Q: The target is a helix-turn-helix transcriptional regulator from Bacillales: MKRNWLEDIRKQRGMTQQEVADKSGMTRPHYTMIEIGARDPSVSVAMKIAKTLGFRWTKFFEEKGNGSKQLVN

The starting antibody Fv, numbered sequentially along each chain, is: VH: QVQLVQSGGGLVQPGGSLRVSCAASGFTLSDYFMDWVRQAPGKGFEWVGRSLNKKNNFTTEYAASVRGRFTISRHTSEDLLYLELNTVKTEDTAVYFCARLTYEKTPSGTTTGFHLIWGQGTMVTVSS VL: DIQMTQSPSSVSASVGDRVIITCRASQGISNFLAWYQQKPGRAPRLLIYDASNLQSGVPSRFSGRGSGTEFTLTINSLQPEDFATYYCQQDFSSSYTFGGGTKVEIK

A model of the two together, with the target as the first chain:
């Protein structure tokens, strides 16, 4: 599943995929595969991207059910 | 009803080994990232390491202070979390907490930030 | 690792006093900071998440503010049950770090 939220954040910061990749210490194709949802990042990779773009690293893992299951009220 | 119940601990000599355990009540342990955090007597907290959830292959990561000496693992049943302390030093003396990394949705549908739900803690004393 | 510097290390206060605790990060951490309360022999209790949001069940006399590198926890009108040690914790990095703690004691 494409990570539209990640593309939106990147564009909001005015950065190209190449710029994010360079600042995150990875190749542009690697970053692109993560953004389009073709590859899942490790925690280390997630943290580097999150630091570059200014968001919480755990956001990459919400889509895999990490964190809390919703409590019934 | 969500609880983390810890066991193990005790006295160990420098250079020795010890295992502490953490069990879940009220949730499926394998669905969650699980952390270990320690608190030396009279001191603050130090993050020790993490096991990711089953969907992330239970991959582990460690603080530099314990990397190569401590191992986080899960029982084959996936219902117990372990911290194995090897080649222990006196500075490893601490209360060890397991913690569930979590967020919650409110009735309005907003989410809290991620935070830890803590077990009761298990004392490990490294004494020569 | 991101260093979290917490001050003061202790405070002597009376019931009804206003207490302010400061936490500084060695680099920008946005608002990715939590405040915990710990009483002797117990696990920490979450008070504030995301720097300023009050956790459910925490009295409104607790408040947090800040972003970037400087954060404060304020206890308005200290109560007997508030004598405890308070810790900040950053979750900007996957390697969590905590402040050194502030012990709030009865004067």
């Amino acid at each position: 599943m494409k990570r539209n939220w990640l593309e939106d954040i990147r564009k909001q910061r005015g950065m190209t995929q190449q710029e994010v990749a360079d600042k995150s210490g990875m190749t542009r194709p690697h970053y692109t595969m993560i953004e389009i949802g073709a590859r899942d990042p490790s925690v280390s990779v997630a943290m580097k991207i999150a630091k570059t773009l200014g968001f919480r690293w755990t956001k990459f893992f919400e889509e895999k059910g990490n964190g809390s299951k919703q409590l019934v009220n | 009803q969500v609880q983390l119940v810890q066991s193990g601990g005790g006295l160990v000599q420098p250079g020795g080994s010890l295992r502490v355990s953490c069990a879940a009540s009220g949730f499926t342990l394998s669905d969650y990232f699980m952390d270990w955090v320690r608190q030396a007597p009279g001191k603050g907290f130090e993050w020790v390491g993490r096991s990711l959830n089953k969907k992330n292959n239970f991959t582990t990561e460690y603080a530099a202070s314990v990397r190569g000496r401590f191992t986080i693992s899960r029982h084959t049943s996936e219902d117990l979390l372990y911290l194995e302390l090897n080649t222990v030093k006196t500075e490893d003396t601490a209360v060890y907490f397991c913690a569930r990394l979590t967020y919650e949705k409110t009735p309005s549908g907003t989410t809290t930030g991620f935070h830890l739900i803590w077990g009761q803690g298990t004392m490990v004393t490294v004494s020569s | 690792d991101i260093q979290m510097t917490q001050s003061p290390s202790s405070v002597s206060a009376s019931v009804g006093d206003r207490v302010i605790i400061t936490c500084r990060a060695s680099q920008g951490i946005s608002n990715f900071l939590a405040w915990y309360q710990q009483k002797p022999g117990r696990a920490p209790r979450l008070l504030i998440y995301d720097a300023s949001n009050l956790q459910s069940g925490v009295p409104s006399r607790f408040s947090g503010r800040g972003s970037g590198t400087e954060f404060t926890l304020t206890i308005n009108s200290l109560q007997p049950e508030d004598f405890a040690t308070y810790y900040c914790q950053q979750d900007f990095s996957s390697s969590y770090t905590f402040g050194g703690g502030t012990k709030v004691e009865i004067k």

A: All structures and all effects on binding here are computed, not measured.

Q: Tell me whether heavy Y32L+L101Y leaves the antibody binding better or worse.

A: Neither; predicted binding is about equal, so the start remains the current lead. In CDR-H1, Leu32 loses the tyrosine's packing on target Gly67 and Ser68. In CDR-H3, Tyr101 rests on target Thr58, which leucine only grazed, but the pose shifts and heavy Phe114 leaves that threonine. Gains and losses may cancel.

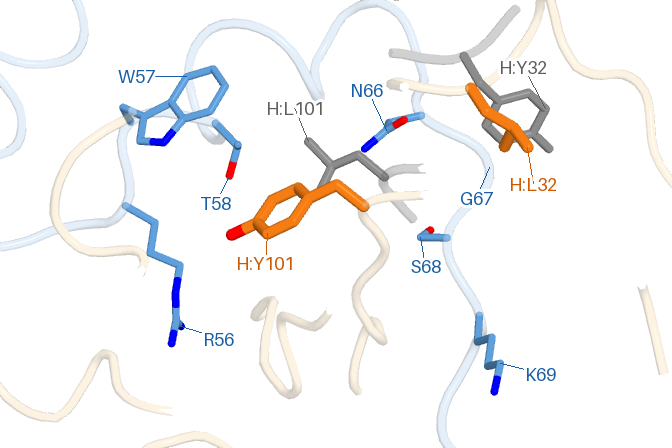
Heavy Y32L+L101Y near target Thr58, Gly67 and Ser68, with old side chains gray, new ones orange and target residues blue. Dashes in these pictures mark polar contacts in a single prediction; only those that persist from model to model count as bonds in the text.

Q: Where does heavy K55D+F114Y land relative to the current lead?

A: On par in the predictions, and it is not kept. In CDR-H2, Asp55 gives up lysine's packing and hydrogen bond with target Lys64. In CDR-H3, Tyr114 stays against target Arg56 and trades Thr58 for a hydrogen bond to Glu62, possibly compensating.

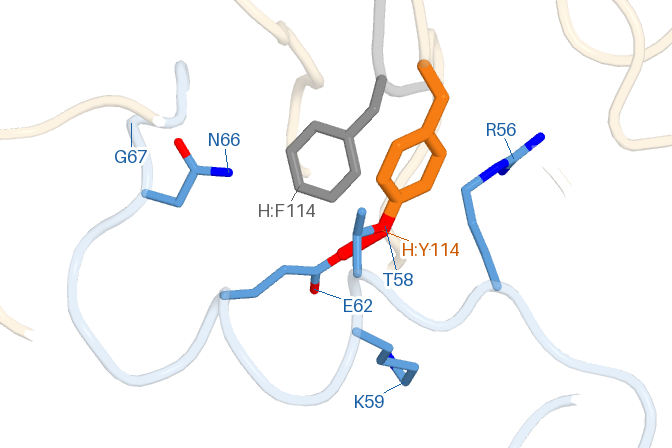
Heavy F114Y beside target Arg56, Thr58 and Glu62.

Q: Is light N31I+F32L likely to strengthen binding?

A: No, it is predicted to weaken it and is dropped. In CDR-L1, Asn31 only brushes target Arg56, while Phe32 lies against both Phe55 and Arg56. The variant has no reliable pose, but losing a ring beside arginine's positive charge is a plausible cost.

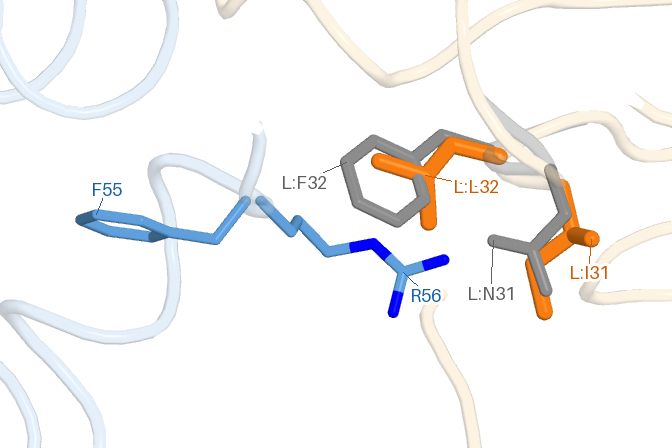
Light N31I+F32L beside target Phe55 and Arg56.

Q: Does heavy F33G leave binding better or worse?

A: Worse, by prediction, so Phe33 stays. This CDR-H1 residue contacts target Trp57, Phe61 and Asn66, with a backbone hydrogen bond to the last. Glycine probably leaves a hollow against the two aromatic rings, though the variant cannot be placed confidently.

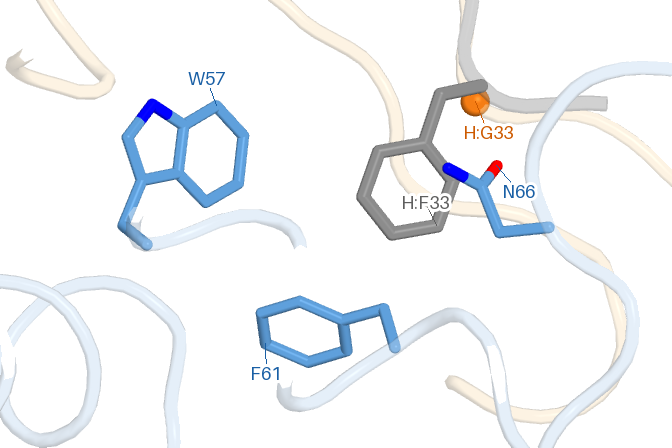
Heavy F33G, laid onto the earlier design's pose, with target Trp57, Phe61 and Asn66.

Q: Where does heavy D31N+F33L land against the current lead?

A: Above it in predicted binding, and both swaps carry forward. Heavy Asp31 barely reached target Asn66, whereas Asn31 meets target Glu63, perhaps because the like charge is gone. Heavy Leu33 keeps target Trp57 and Phe61 but loses Asn66, and heavy Leu101 now reaches that tryptophan too. Neither swap can be credited alone.

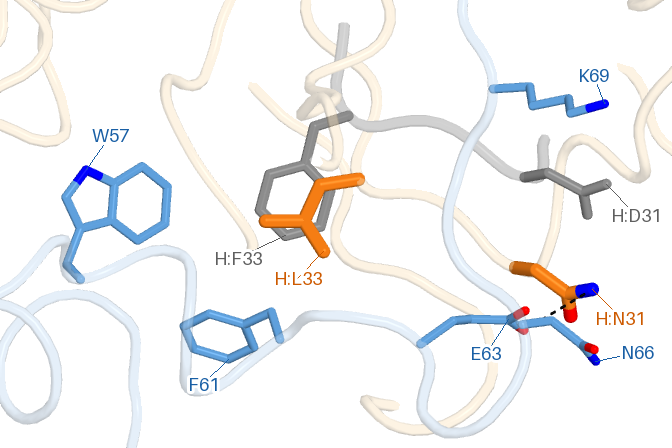
Heavy D31N+F33L with target Trp57, Phe61, Glu63 and Asn66.

Q: Is heavy L33I + light D91S likely to strengthen binding?

A: No, predicted binding is far weaker, so both are discarded. Light Asp91, in CDR-L3, forms a salt bridge with target Arg56 that serine cannot make. Isoleucine's branching at heavy 33 may also fit target Trp57 and Phe61 poorly. No dependable pose emerges to support either idea.

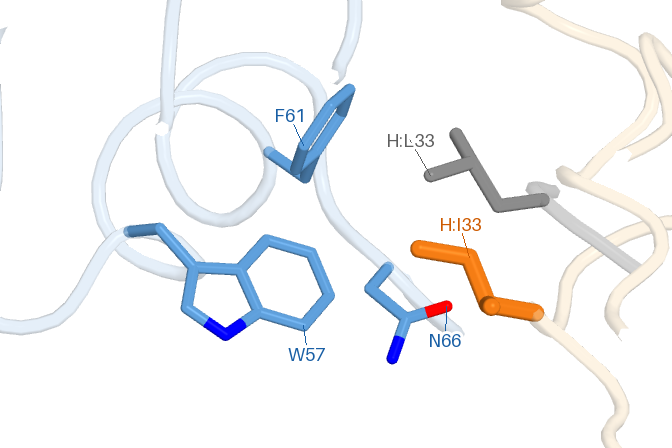
Heavy L33I beside target Trp57 and Phe61.

Q: Tell me whether heavy F114Y alone makes binding better or worse.

A: Neither; computed binding is about equal, and Phe114 stays. Tyrosine keeps target Arg56, adds packing on Thr58 and Glu62, and hydrogen-bonds to that glutamate. Meanwhile heavy Leu101 moves from target Trp57 to Thr58. The extra contacts bring no clear gain.

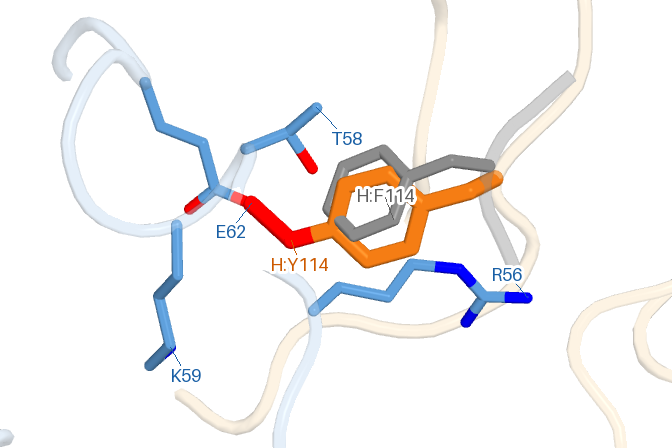
Heavy F114Y with target Arg56, Thr58 and Glu62.

Q: Where does the heavy N56W+F114W variant land?

A: Above the current lead in the predictions, and it takes over. In CDR-H2, Asn56 touched only target Phe61, while tryptophan also spans Asp40, Pro41 and Lys64. Heavy Trp114 extends from target Arg56 to Thr58 and Glu62, hydrogen-bonding to Thr58. Light Asp91 gains a backbone hydrogen bond to target Trp57. The broad rings probably cover more surface, though their separate shares are unknown.

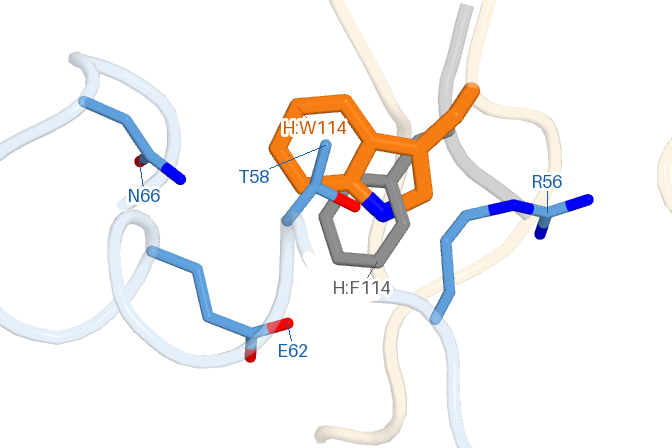
Heavy F114W beside target Arg56, Thr58 and Glu62.

Q: Is heavy L33Y + light F32I likely to strengthen binding?

A: No, it is expected to weaken it greatly and is rejected. Isoleucine removes the light-chain ring lying on target Phe55 and Arg56. Tyrosine at heavy 33 may force a hydroxyl into the nonpolar spot where leucine meets target Phe61. Without a trustworthy pose, both explanations are conjecture.

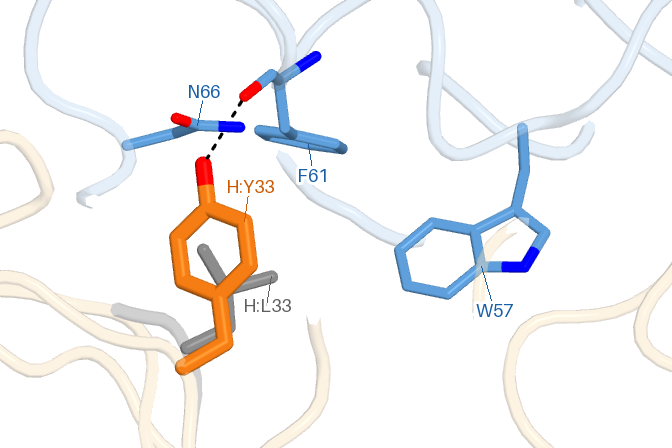
Heavy L33Y near target Trp57 and Phe61.

Q: Does heavy Y32F leave binding better or worse?

A: Worse, as modelled, so Tyr32 stays. Either ring sits against target Asn66 and Gly67, so the contacts do not explain why losing the hydroxyl matters.

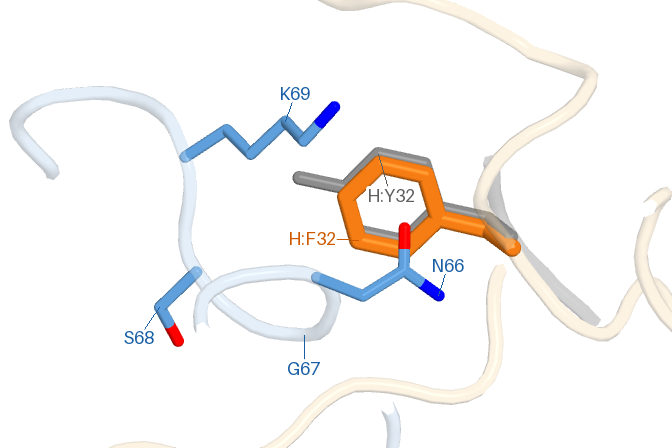
Heavy Y32F beside target Asn66 and Gly67.

Q: Where does heavy L33P + light D50N land?

A: Below the current lead in predicted binding, so it is set aside. Heavy Pro33 loses leucine's contact with target Phe61. In CDR-L2, neutral Asn50 offers target Arg56 a hydrogen bond in place of a salt bridge. The pose shifts, and heavy Tyr32 and Lys55 lose packing too. Either swap could be responsible.

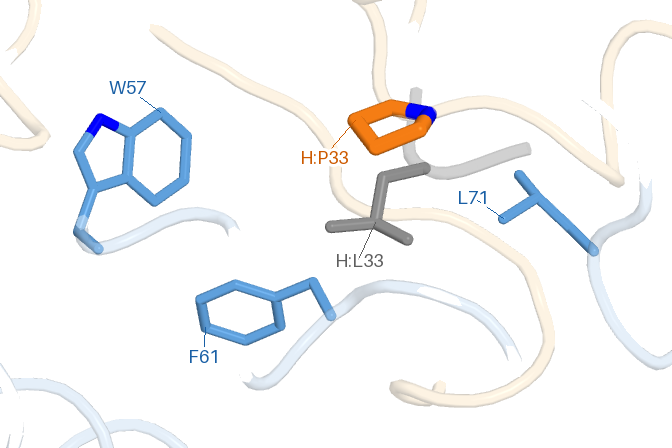
Heavy L33P with target Trp57, Phe61 and Leu71.

Q: Is heavy L33F likely to strengthen binding?

A: Yes, the prediction favors it, and it joins the current lead. Leucine here touches only target Phe61, while phenylalanine reaches Trp57 as well, suggesting that a ring better fills this aromatic patch. As the pose shifts, light Phe92 gains target Gly54 and Phe55, and heavy Trp114 hydrogen-bonds to target Glu62, although heavy Trp56 leaves target Asp40 and Pro41.

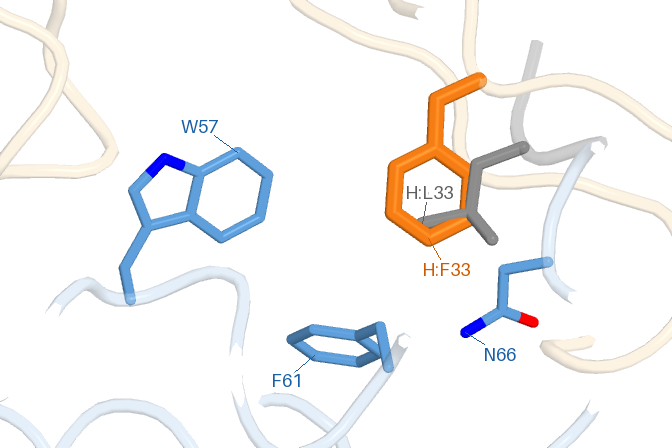
Heavy L33F beside target Trp57 and Phe61.

Q: Tell me whether heavy L52W + light S94H binds better or worse.

A: Better, by prediction, and both swaps are kept. In CDR-H2, Trp52 retains leucine's contacts with target Val43 and Phe61 and adds Met47 and Trp57, a hydrophobic surface that should suit a large ring. In CDR-L3, His94 touches target Met47 and Trp57 just as serine did. The contacts hint at the tryptophan, but its effect is not isolated.

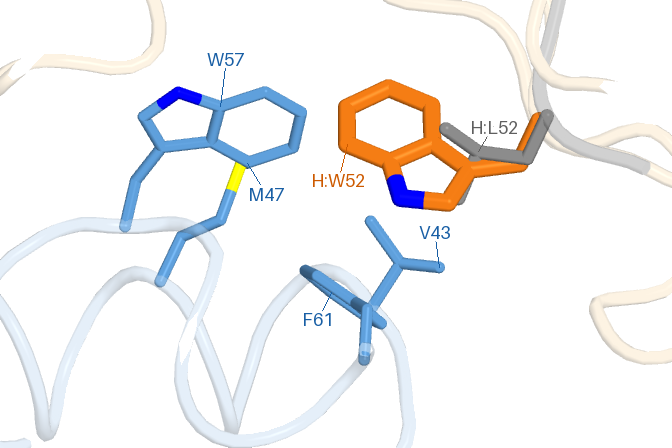
Heavy L52W among target Val43, Met47, Trp57 and Phe61.

Q: Where does heavy Y32L+T102M land?

A: Below the current lead, as computed, so neither is kept. Heavy Tyr32 rested on target Gly67, and Thr102 in CDR-H3 skimmed target Asn66 and Ser68. Both replacements turn to target Leu71. Elsewhere, light Asp50 loses its salt bridge to target Arg56, and heavy Trp114 its hydrogen bond to target Glu62, which may outweigh the new packing.

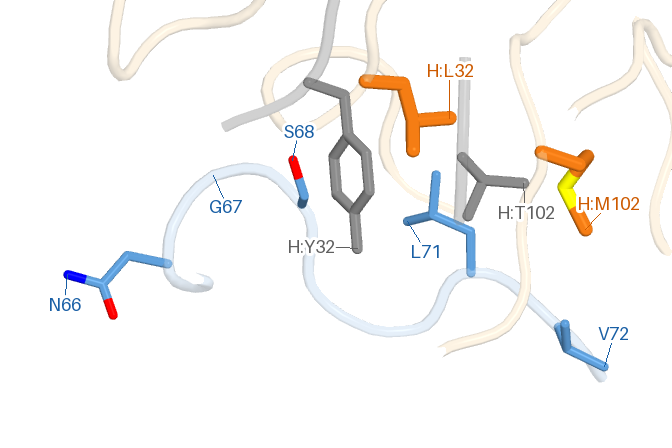
Heavy Y32L+T102M near target Asn66, Gly67, Ser68 and Leu71.

Q: Is heavy Y103R + light H94G likely to strengthen binding?

A: Yes, predicted binding improves, making this the current lead. In CDR-H3, Tyr103 lay on target Asn66 and Ser68, hydrogen-bonding to the former's backbone. In a shifted pose, arginine meets target Glu62 and Leu71 instead, where its charge may suit the glutamate. Light Gly94 nearly lets go of target Met47 and Trp57, perhaps making room for the shift. Either swap could supply the gain.

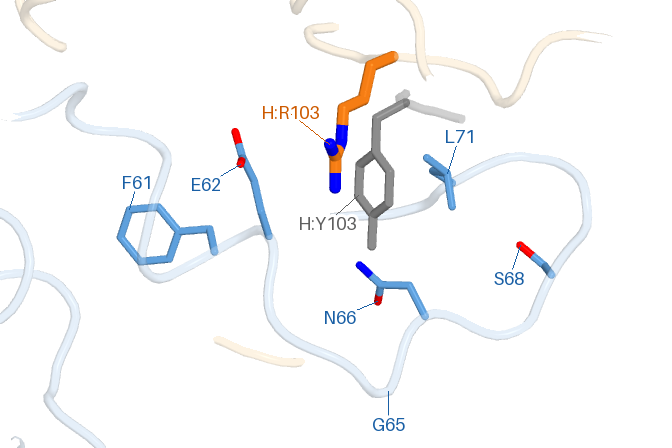
Heavy Y103R with target Glu62, Asn66, Ser68 and Leu71.

Q: Does heavy F33L + light D91S leave binding better or worse?

A: Far worse in the predictions, so it is discarded. No credible pose forms. Leucine removes the ring against target Trp57 and Phe61. Serine replaces light Asp91, which makes a salt bridge to target Arg56 and a backbone hydrogen bond to target Trp57. Both variants containing light D91S fall steeply, implicating the lost charge, but both also alter heavy 33.

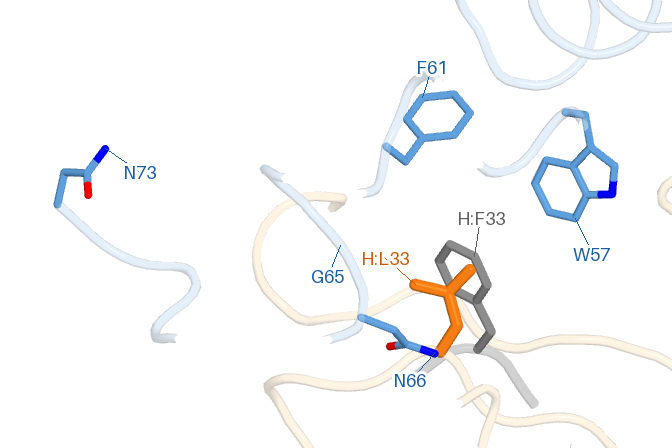
Heavy F33L beside target Trp57 and Phe61.

Q: Where does heavy N53S+W114H land?

A: Far below the current lead in predicted binding, and it is dropped. In CDR-H2, Ser53 reaches target Gln70, where asparagine had no stable partner. Heavy His114 hydrogen-bonds to target Arg56 and Glu62 but loses tryptophan's packing on Thr58 and Glu62. Reduced coverage may contribute, though the contacts hardly explain so large a fall.

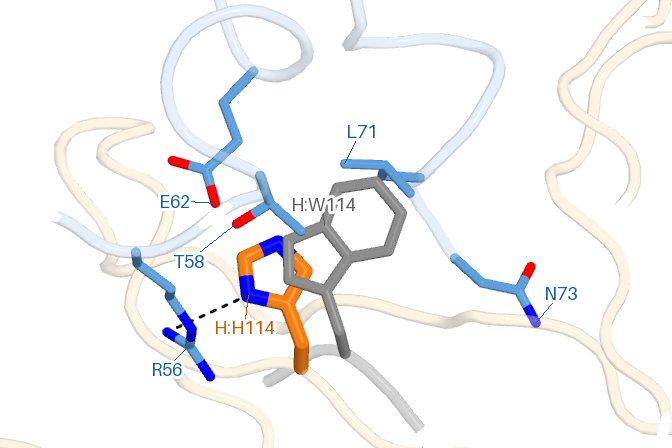
Heavy W114H with target Arg56, Thr58 and Glu62.

Q: Which design comes out best overall?

A: The one carrying heavy D31N+L52W+N56W+Y103R+F114W and light S94G, with heavy Phe33 restored. It has a confidently modelled interface and is predicted to bind far better than the start. Its sequence is: VH: QVQLVQSGGGLVQPGGSLRVSCAASGFTLSNYFMDWVRQAPGKGFEWVGRSWNKKWNFTTEYAASVRGRFTISRHTSEDLLYLELNTVKTEDTAVYFCARLTREKTPSGTTTGWHLIWGQGTMVTVSS VL: DIQMTQSPSSVSASVGDRVIITCRASQGISNFLAWYQQKPGRAPRLLIYDASNLQSGVPSRFSGRGSGTEFTLTINSLQPEDFATYYCQQDFSGSYTFGGGTKVEIK

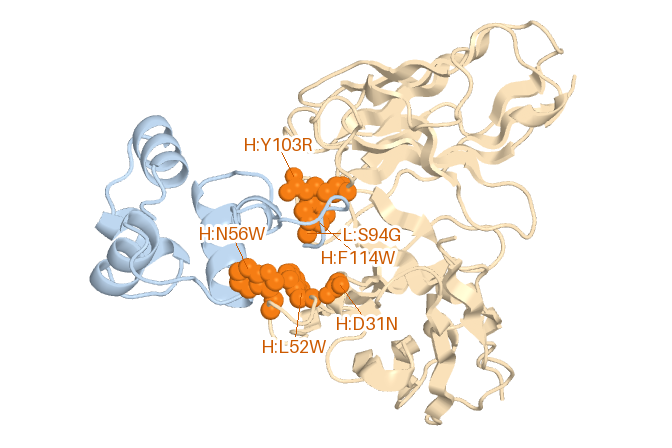
The whole final complex, with the target pale blue, the binder pale orange and side chains that differ from the start as orange spheres.

Q: What does this target want from a binder?

A: The predictions favor large rings over the hydrophobic patch formed by target Trp57 and the helical Val43, Met47 and Phe61. Heavy Phe33, Trp52 and Trp56 supply them, although only Phe33 is supported by single swaps.

They also favor surrounding target Arg56 with acids, light Asp50 and Asp91, and aromatics, light Phe32 and Phe92 and heavy Trp114. That tryptophan also covers target Thr58 and hydrogen-bonds to target Glu62, against which the long, positive heavy Arg103 lies.

They argue against glycine at heavy 33 and phenylalanine at heavy 32. Paired swaps suggest, less firmly, avoiding neutral residues at light 50 and 91, aliphatic ones at light 32, isoleucine, proline or tyrosine at heavy 33, and histidine at heavy 114.